# Fitting a nanobody to CutA

The target is CutA, a divalent-cation tolerance protein from Nitrospirota; the sequence used here may be a single domain of it. The site spans strands, loops and the edges of helices, mixing aromatic side chains with acidic and basic ones.

Target sequence: MGTNSQDVWVVMVTVPNQEEADKIVDQTVGSHQAACATTIPLVHSTYWWEGKLVKDQETMVLLKTTVEKFQALQETIKKMHSYKVPEIIALPVMAGLPQYLEWVRDETH

Starting nanobody (VHH) sequence: QVQLVETGGGLVQAGGSLRLSCAASGSTFSDDDMGWFRQAPGKEREFVATIYSKNGSTYYADSVKGRFTISRDNGKNMVYLQMHSLKPEDTAIYYCAANGNPFGSHRDGFDYWGQGTQVTVSS

Co-folded model of the target and the binder:
């Protein structure tokens, strides 16, 4: 119990706005590719592109899912996403409340 | 390189409509995300709208949402901004812009810019 939390993943996705975030969340949570999603309405991104320091404003989506669902989740997000090369990255959960982690597994079964 | 030329600006009464056009020439129009920005006197240039090349989805600044529509015609290398319900606050120089950056919303900047077209909304 709890020692195998690394099968629960948080998937981080940036999207251009809340409207796209809502569409992606509705599809992915609604189809049980993710158990839940948390949206951060405004984040500031800074990165290099072609020798220039780019600053951007985006919406962040944090999806709680399992390793088994990630492939399907990524394909759904990639298909729906406006960016050509979207940020879709997964972080394994190192520890969490066992009842919450089990719920995530149950909702992505 | 991409060259961008805006047309369609002018003087219009509040509540009126205008359609801005942006003609793109040069290499990769169909691969670029396109957008509109504006700059009012004494203010910094601000984001108005983006249309993404991948899927044609659009994004608007809150101040214009529901009143402005961005569109593109890849066959003619044109981008449009249809403006309705214009307000004096919409008075600005409007710039068409292009960006090949695949990673972002482009709200803070684009790679290539047109010369701008003046829109003046009288009360």
């Amino acid at each position: 119990m709890g020692t195998n939390s690394q099968d629960v993943w948080v998937v981080m996705v940036t999207v251009p706005n809340q409207e796209e975030a809502d569409k992606i969340v509705d599809q992915t949570v609604g189809s049980h590719q993710a158990a839940c999603a948390t949206t951060i309405p405004l984040v500031h991104s800074t990165y290099w592109w072609e020798g220039k320091l780019v600053k951007d404003q985006e919406t962040m989506v944090l999806l709680k899912t399992t390793v088994e669902k990630f492939q399907a989740l990524q394909e759904t997000i990639k298909k729906m996403h406006s960016y050509k090369v979207p940020e879709i990255i997964a972080l394994p959960v190192m520890a969490g409340l066992p009842q919450y982690l089990e719920w995530v597994r149950d909702e992505t079964h | 390189q991409v060259q961008l030329v805006e047309t369609g600006g002018g003087l219009v009464q509040a509540g009126g409509s205008l359609r801005l056009s942006c003609a793109a020439s040069g290499s990769t129009f169909s691969d670029d995300d396109m957008g509109w920005f504006r700059q009012a006197p004494g203010k910094e240039r601000e984001f108005v709208a983006t249309i993404y090349s991948k899927n044609g989805s659009t994004y608007y600044a809150d101040s214009v949402k529901g009143r402005f529509t961005i569109s593109r015609d890849n066959g003619k290398n044109m981008v449009y901004l249809q403006m309705h319900s214009l307000k004096p606050e919409d008075t600005a120089i409007y710039y068409c812009a292009a960006n090949g950056n695949p990673f972002g919303s482009h709200r803070d900047g684009f790679d290539y810019w047109g010369q701008g077209t003046q829109v003046t909304v009288s009360s």

Residues are numbered sequentially along each chain, not by an antibody scheme. All structures and verdicts on binding here come from computation, not experiment.

At the start, the binder's CDR2 loop lies against target Pro16 and the Ser82 to Lys84 loop, which CDR1 also touches. CDR3 reaches target Tyr47, Trp49 and Asp56. Each mutant is built on the best design so far and compared with it.

## 1. Phe103 to Tyr, Arg107 to Lys

Problem: What do two conservative CDR3 substitutions, Phe103 to Tyr and Arg107 to Lys, achieve?

Solution: Predicted affinity is about unchanged, so the starting design stays. Either ring rests against target Tyr47, Trp49 and Val85. Lysine swaps a hydrogen bond to the backbone of target Gln57 for one to that of Pro16.

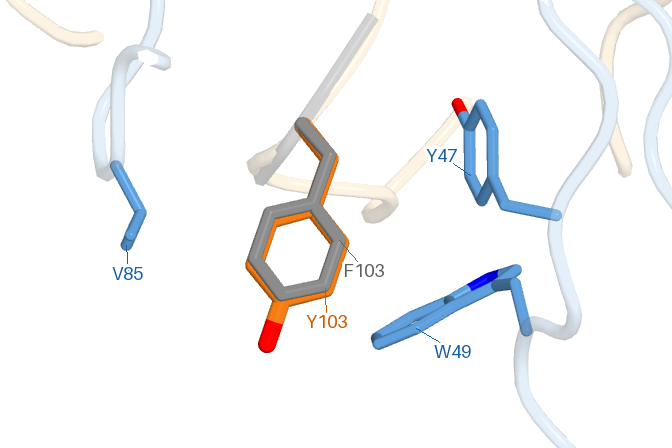
Phe103 to Tyr, with the old side chain gray, the new one orange, and target Tyr47, Trp49 and Val85 blue. The close-ups each come from a single predicted structure, whose polar contacts are dashed; the description keeps to bonds found in a majority of the models.

## 2. Gly100 to Thr, Ser105 to Gly

Problem: How does CDR3 respond to Gly100 to Thr with Ser105 to Gly?

Solution: The modelled interaction gets stronger, and both substitutions carry forward. Position 100 only grazes target Trp49 either way. Gly105 gives up serine's side-chain bonds, while its backbone bonds to target Tyr47 and Asp56. Binder Asp33 also gains a salt bridge to target Lys84. The loop may settle differently, but neither substitution can be credited alone.

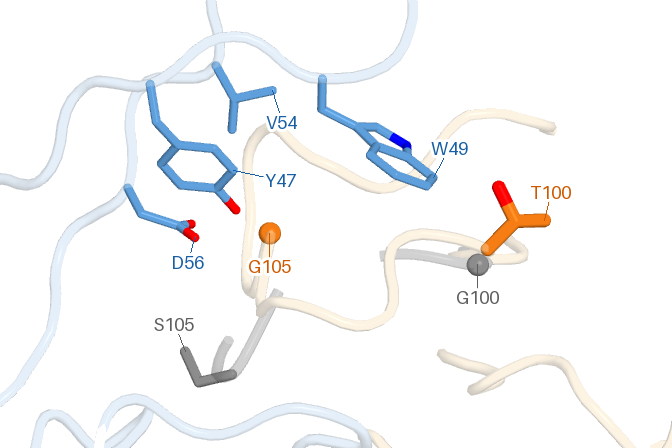
Ser105 to Gly and Gly100 to Thr near target Tyr47, Trp49 and Asp56, with the old binder overlaid on the new pose.

## 3. Gly105 to Thr, His106 to Trp

Problem: What follows from enlarging two CDR3 neighbours, Gly105 to Thr and His106 to Trp?

Solution: There is a predicted gain, making this the best design so far. Thr105 hydrogen-bonds to target Asp56. Trp106 keeps histidine's contact with target Pro16, bonds to its backbone and extends to Asn17. The larger ring plausibly covers this loop better, though the two effects are not separated.

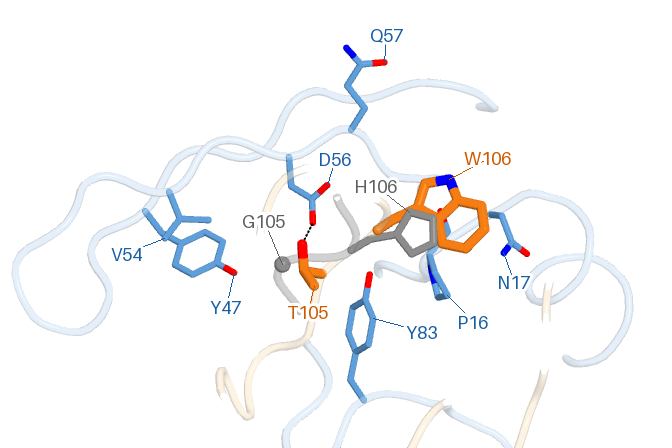
His106 to Trp and Gly105 to Thr beside target Pro16, Asn17 and Asp56.

## 4. Asn101 to Val, Asp111 to Pro

Problem: What happens when two polar CDR3 residues turn nonpolar, Asn101 to Val and Asp111 to Pro?

Solution: Predicted affinity decreases, and the pair is dropped. Valine touches target Tyr47 and Trp49 but cannot supply asparagine's hydrogen bond to Tyr47, and binder Gly104 loses its own bond to that residue. Proline removes a negative charge near target Glu50, but lost bonds or a stiffer loop may outweigh that relief.

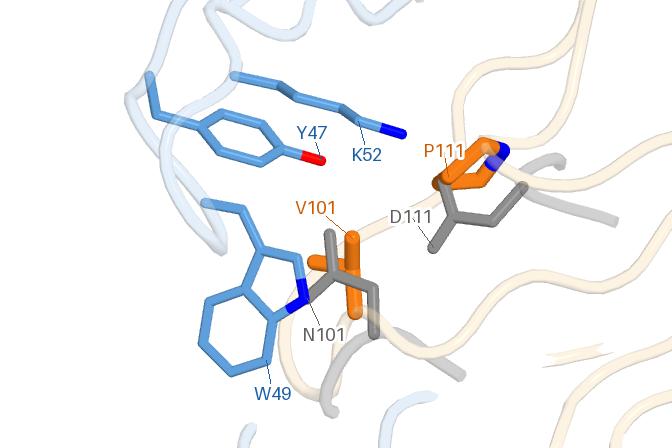
Asn101 to Val and Asp111 to Pro with target Tyr47, Trp49 and Lys52.

## 5. Tyr52 to Glu

Problem: How does Tyr52 to Glu, an acid for a ring in CDR2, fare?

Solution: It is predicted to be severely damaging and is discarded. Tyrosine nestles against target Pro16, Ser82 and Tyr83, a patch that probably offers little to a carboxylate. The mutant cannot be placed reliably, so its contacts are unknown.

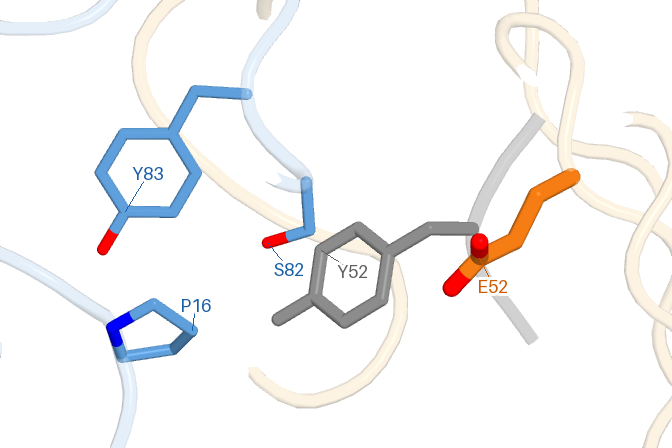
Tyr52 to Glu beside target Pro16, Ser82 and Tyr83.

## 6. Asn101 to Met, Gly104 to Tyr

Problem: What does added CDR3 bulk, from Asn101 to Met and Gly104 to Tyr, do?

Solution: The predicted effect is strongly negative, and neither is kept. Both original residues hydrogen-bond to target Tyr47, glycine through its backbone. A ring may not fit where glycine sits, but with two substitutions and no trustworthy model of the complex, that remains a guess.

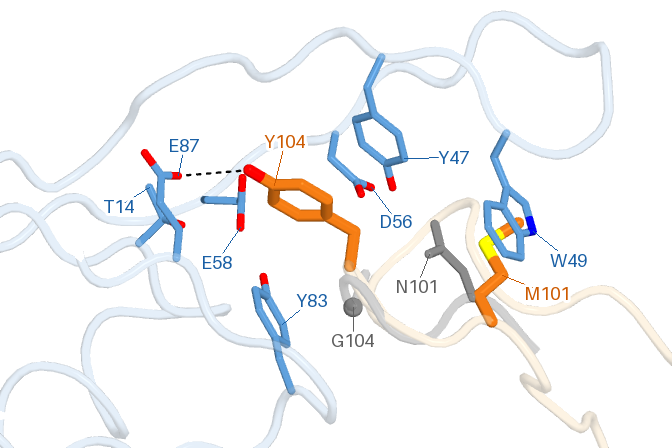
Gly104 to Tyr and Asn101 to Met near target Tyr47, Trp49, Asp56 and Tyr83.

## 7. Tyr59 to Val

Problem: What comes of shrinking a CDR2 side chain, Tyr59 to Val?

Solution: The modelled interaction gets weaker, so tyrosine stays. It lies across target Asn17, Glu19 and Glu20 and hydrogen-bonds to Glu20. Valine merely brushes target Pro16 and Asn17, apparently lacking both the reach and the hydroxyl this polar edge favors.

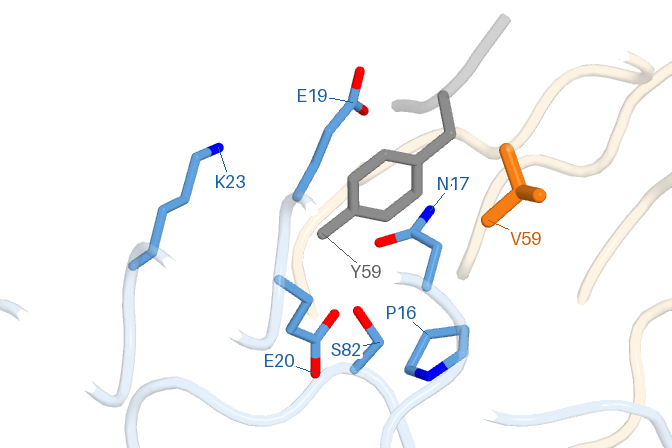
Tyr59 to Val with target Pro16, Asn17, Glu19 and Glu20.

## 8. Trp106 to Tyr, Asp108 to Glu

Problem: Trp106 to Tyr and Asp108 to Glu preserve a ring and an acid in CDR3; does the prediction move?

Solution: Yes, the mutant shows a predicted loss and is set aside. Tyrosine hardly reaches target Pro16, whereas tryptophan covers Pro16 and Asn17. Glu108 leans on target Lys55, while aspartate sits near the like-charged target Asp56. The smaller ring seems the likelier cause, though it is not tested alone.

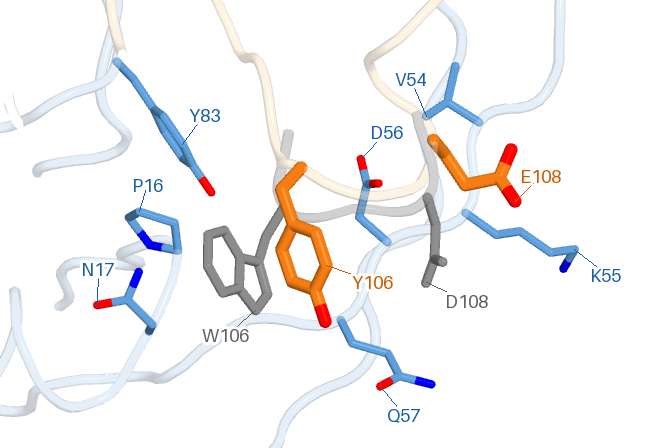
Trp106 to Tyr and Asp108 to Glu near target Pro16, Asn17, Lys55 and Asp56.

## 9. Thr105 to His

Problem: What is the effect of Thr105 to His in CDR3?

Solution: It is predicted to be tolerated, without clear benefit, so threonine remains. Histidine retains the hydrogen bond to target Asp56, adds one to Tyr47 and lies against both, as well as Val54. These extra contacts do not explain the flat result.

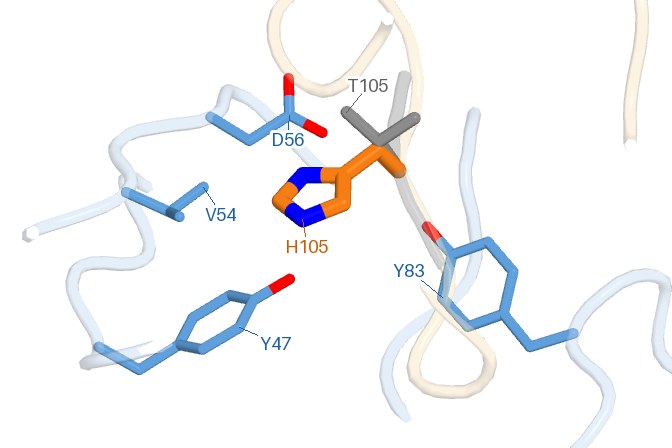
Thr105 to His among target Tyr47, Val54, Asp56 and Tyr83.

## 10. Phe103 to Arg

Problem: What happens when Phe103 to Arg replaces a CDR3 ring with a positive charge?

Solution: Predicted affinity increases, and arginine joins the best design so far. Phenylalanine contacts target Trp49 and Val85; arginine instead runs along Tyr47 and forms salt bridges with Asp56 and Glu58. Pairing with those acids appears to outweigh losses elsewhere, including the bridge from binder Asp33 to target Lys84 and the bond from binder Asn101 to target Tyr47.

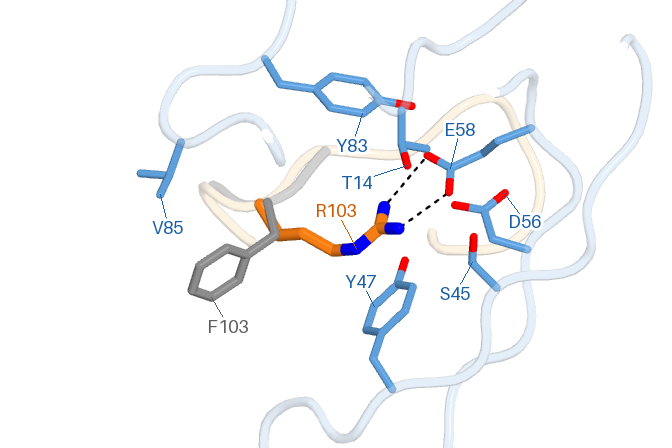
Phe103 to Arg with target Tyr47, Asp56, Glu58 and Val85.

## 11. Asn101 to Thr

Problem: How does one small polar CDR3 residue stand in for another in Asn101 to Thr?

Solution: The predicted loss is large, and asparagine is retained. Both touch target Trp49, and threonine even adds a backbone bond to Lys84. However, binder Ser53 and Pro102 lose contacts with target Lys84, and binder Trp106 loses its bond to target Tyr83. Branching near the backbone may displace the loop, which would also fit the earlier valine mutant.

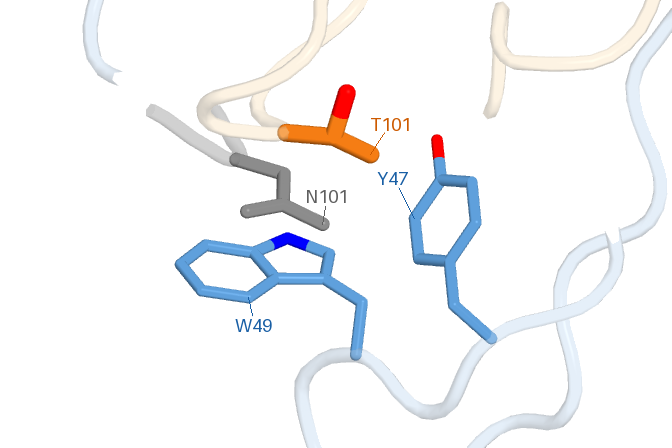
Asn101 to Thr beside target Tyr47 and Trp49.

## 12. Ser53 to Gln, Arg103 to Ile

Problem: What results from Ser53 to Gln in CDR2 with Arg103 to Ile in CDR3?

Solution: The modelled interaction gets much weaker, and both are rejected. Glutamine loses serine's hydrogen bond to target Lys84. Isoleucine forfeits the salt bridges to target Asp56 and Glu58 and only skims Tyr83 and Val85. Either loss could contribute.

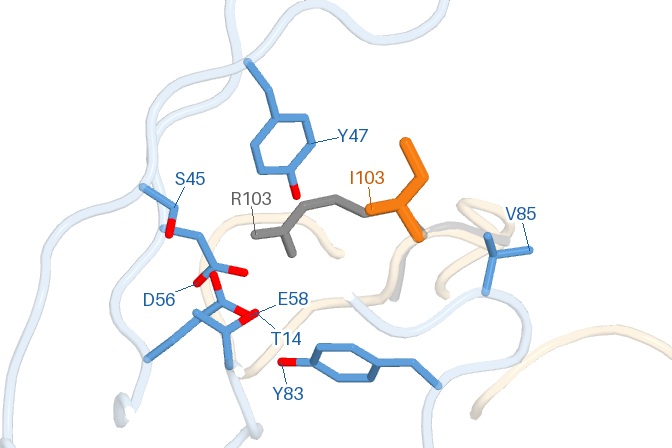
Arg103 to Ile near target Asp56, Glu58, Tyr83 and Val85.

## 13. Tyr52 to Thr

Problem: How does Tyr52 to Thr, keeping a hydroxyl on a shorter CDR2 side chain, perform?

Solution: Predicted affinity decreases sharply, so tyrosine stays. No dependable binding arrangement emerges. Since threonine is uncharged, losing the ring against target Pro16, Ser82 and Tyr83 could explain both this result and the glutamate one.

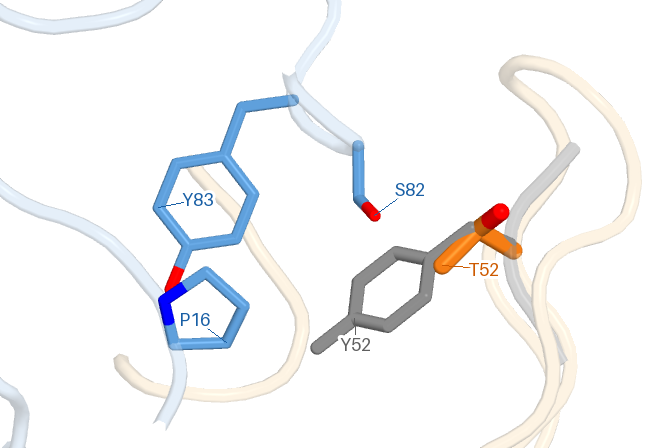
Tyr52 to Thr, overlaid on the earlier design's pose, with target Pro16, Ser82 and Tyr83.

## 14. Tyr52 to Lys, Asn55 to Asp

Problem: What do opposite charges in CDR2, from Tyr52 to Lys and Asn55 to Asp, bring?

Solution: The pair is predicted to be highly damaging and is left behind. Binder Asn55 has only faint contact with target Met80 to Ser82, and the mutant's placement is uncertain. Removing tyrosine is again the likely cause, although aspartate may contribute.

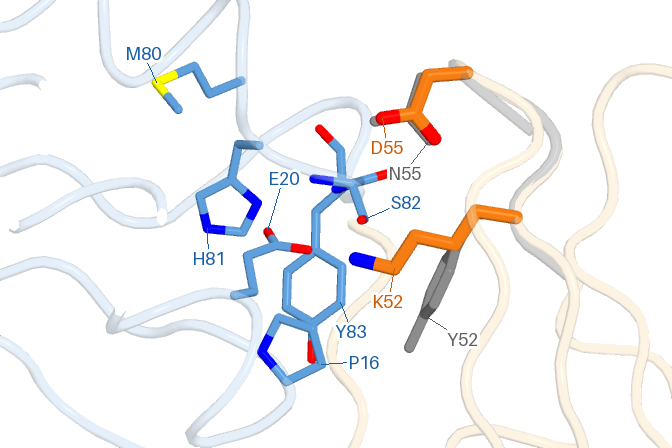
Tyr52 to Lys and Asn55 to Asp, overlaid on the earlier design's pose, near target Pro16 and Met80 to Tyr83.

## 15. Arg107 to Leu

Problem: Does removing a CDR3 charge with Arg107 to Leu matter?

Solution: The predicted effect is roughly neutral, and arginine stays. It scarcely meets target Asp56, and leucine bonds to that residue through its backbone, suggesting that the side chain matters little here.

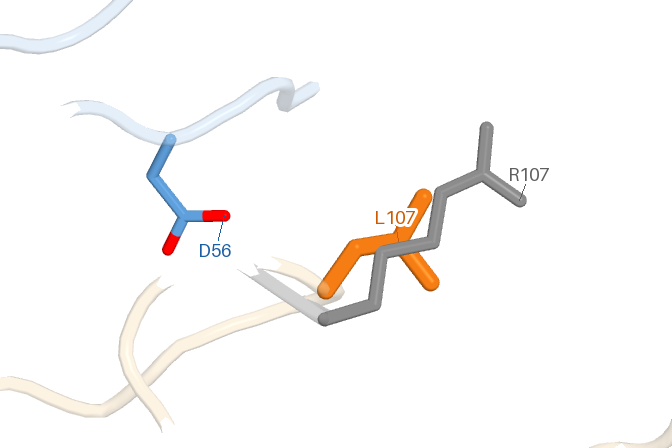
Arg107 to Leu beside target Asp56.

## 16. Asp32 to Asn, Tyr112 to Phe

Problem: What changes with Asp32 to Asn in CDR1 and Tyr112 to Phe in CDR3?

Solution: Predicted affinity holds about level, and neither is adopted. Position 32 only grazes target Lys84 in both forms, while position 112 goes from marginal contact with target Glu50 to nothing steady. Both seem peripheral.

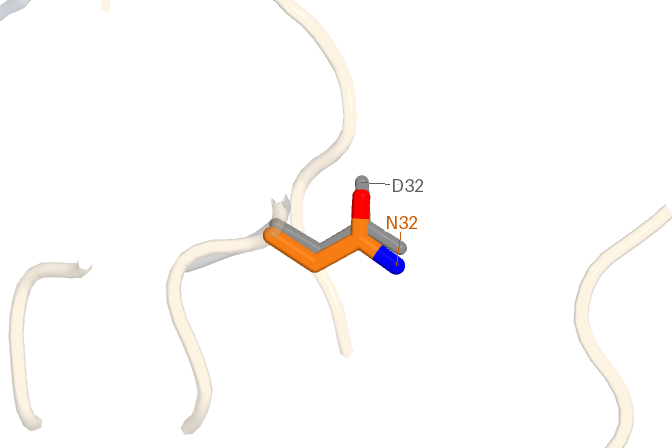
Asp32 to Asn, with no target residue near enough to draw.

## What CutA wants from a binder

The overall best design is mutant 10, carrying Gly100 to Thr, Phe103 to Arg, Ser105 to Thr and His106 to Trp. It shows a large predicted gain over the start, and its interface is modelled with confidence.

Final sequence: QVQLVETGGGLVQAGGSLRLSCAASGSTFSDDDMGWFRQAPGKEREFVATIYSKNGSTYYADSVKGRFTISRDNGKNMVYLQMHSLKPEDTAIYYCAANTNPRGTWRDGFDYWGQGTQVTVSS

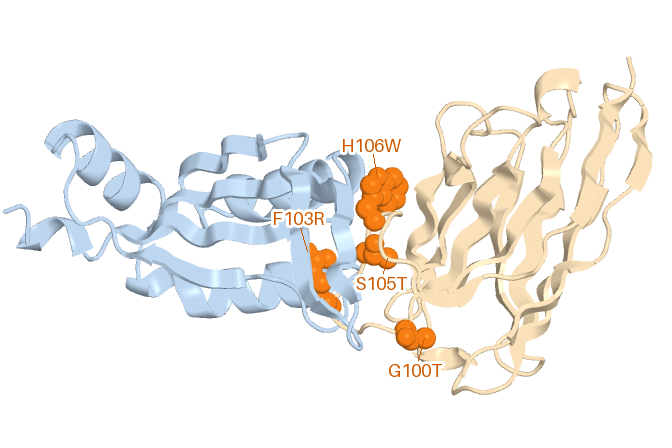
The final complex, with the target pale blue, the binder pale orange and side chains that differ from the start as orange spheres.

In CDR2, the predictions favor tyrosine at 52, against target Pro16, Ser82 and Tyr83, and at 59, reaching target Glu20. Binder Ser53 and Lys54 add hydrogen bonds around target Lys84, whose backbone also pairs with binder Pro102.

In CDR3, they favor arginine at 103 for target Asp56 and Glu58, and asparagine at 101 beside target Trp49. Paired substitutions also point to tryptophan at 106, covering target Pro16 and Asn17. At 105, threonine and histidine both bond to target Asp56 and fare similarly, while positions 32, 107 and 112 tolerate the substitutions tried.

The predictions argue against removing the rings at 52 and 59, replacing Asn101 and, less certainly, enlarging Ser53 or Gly104. They reward well-placed rings and matched charges, but extra contacts alone do not guarantee a predicted gain.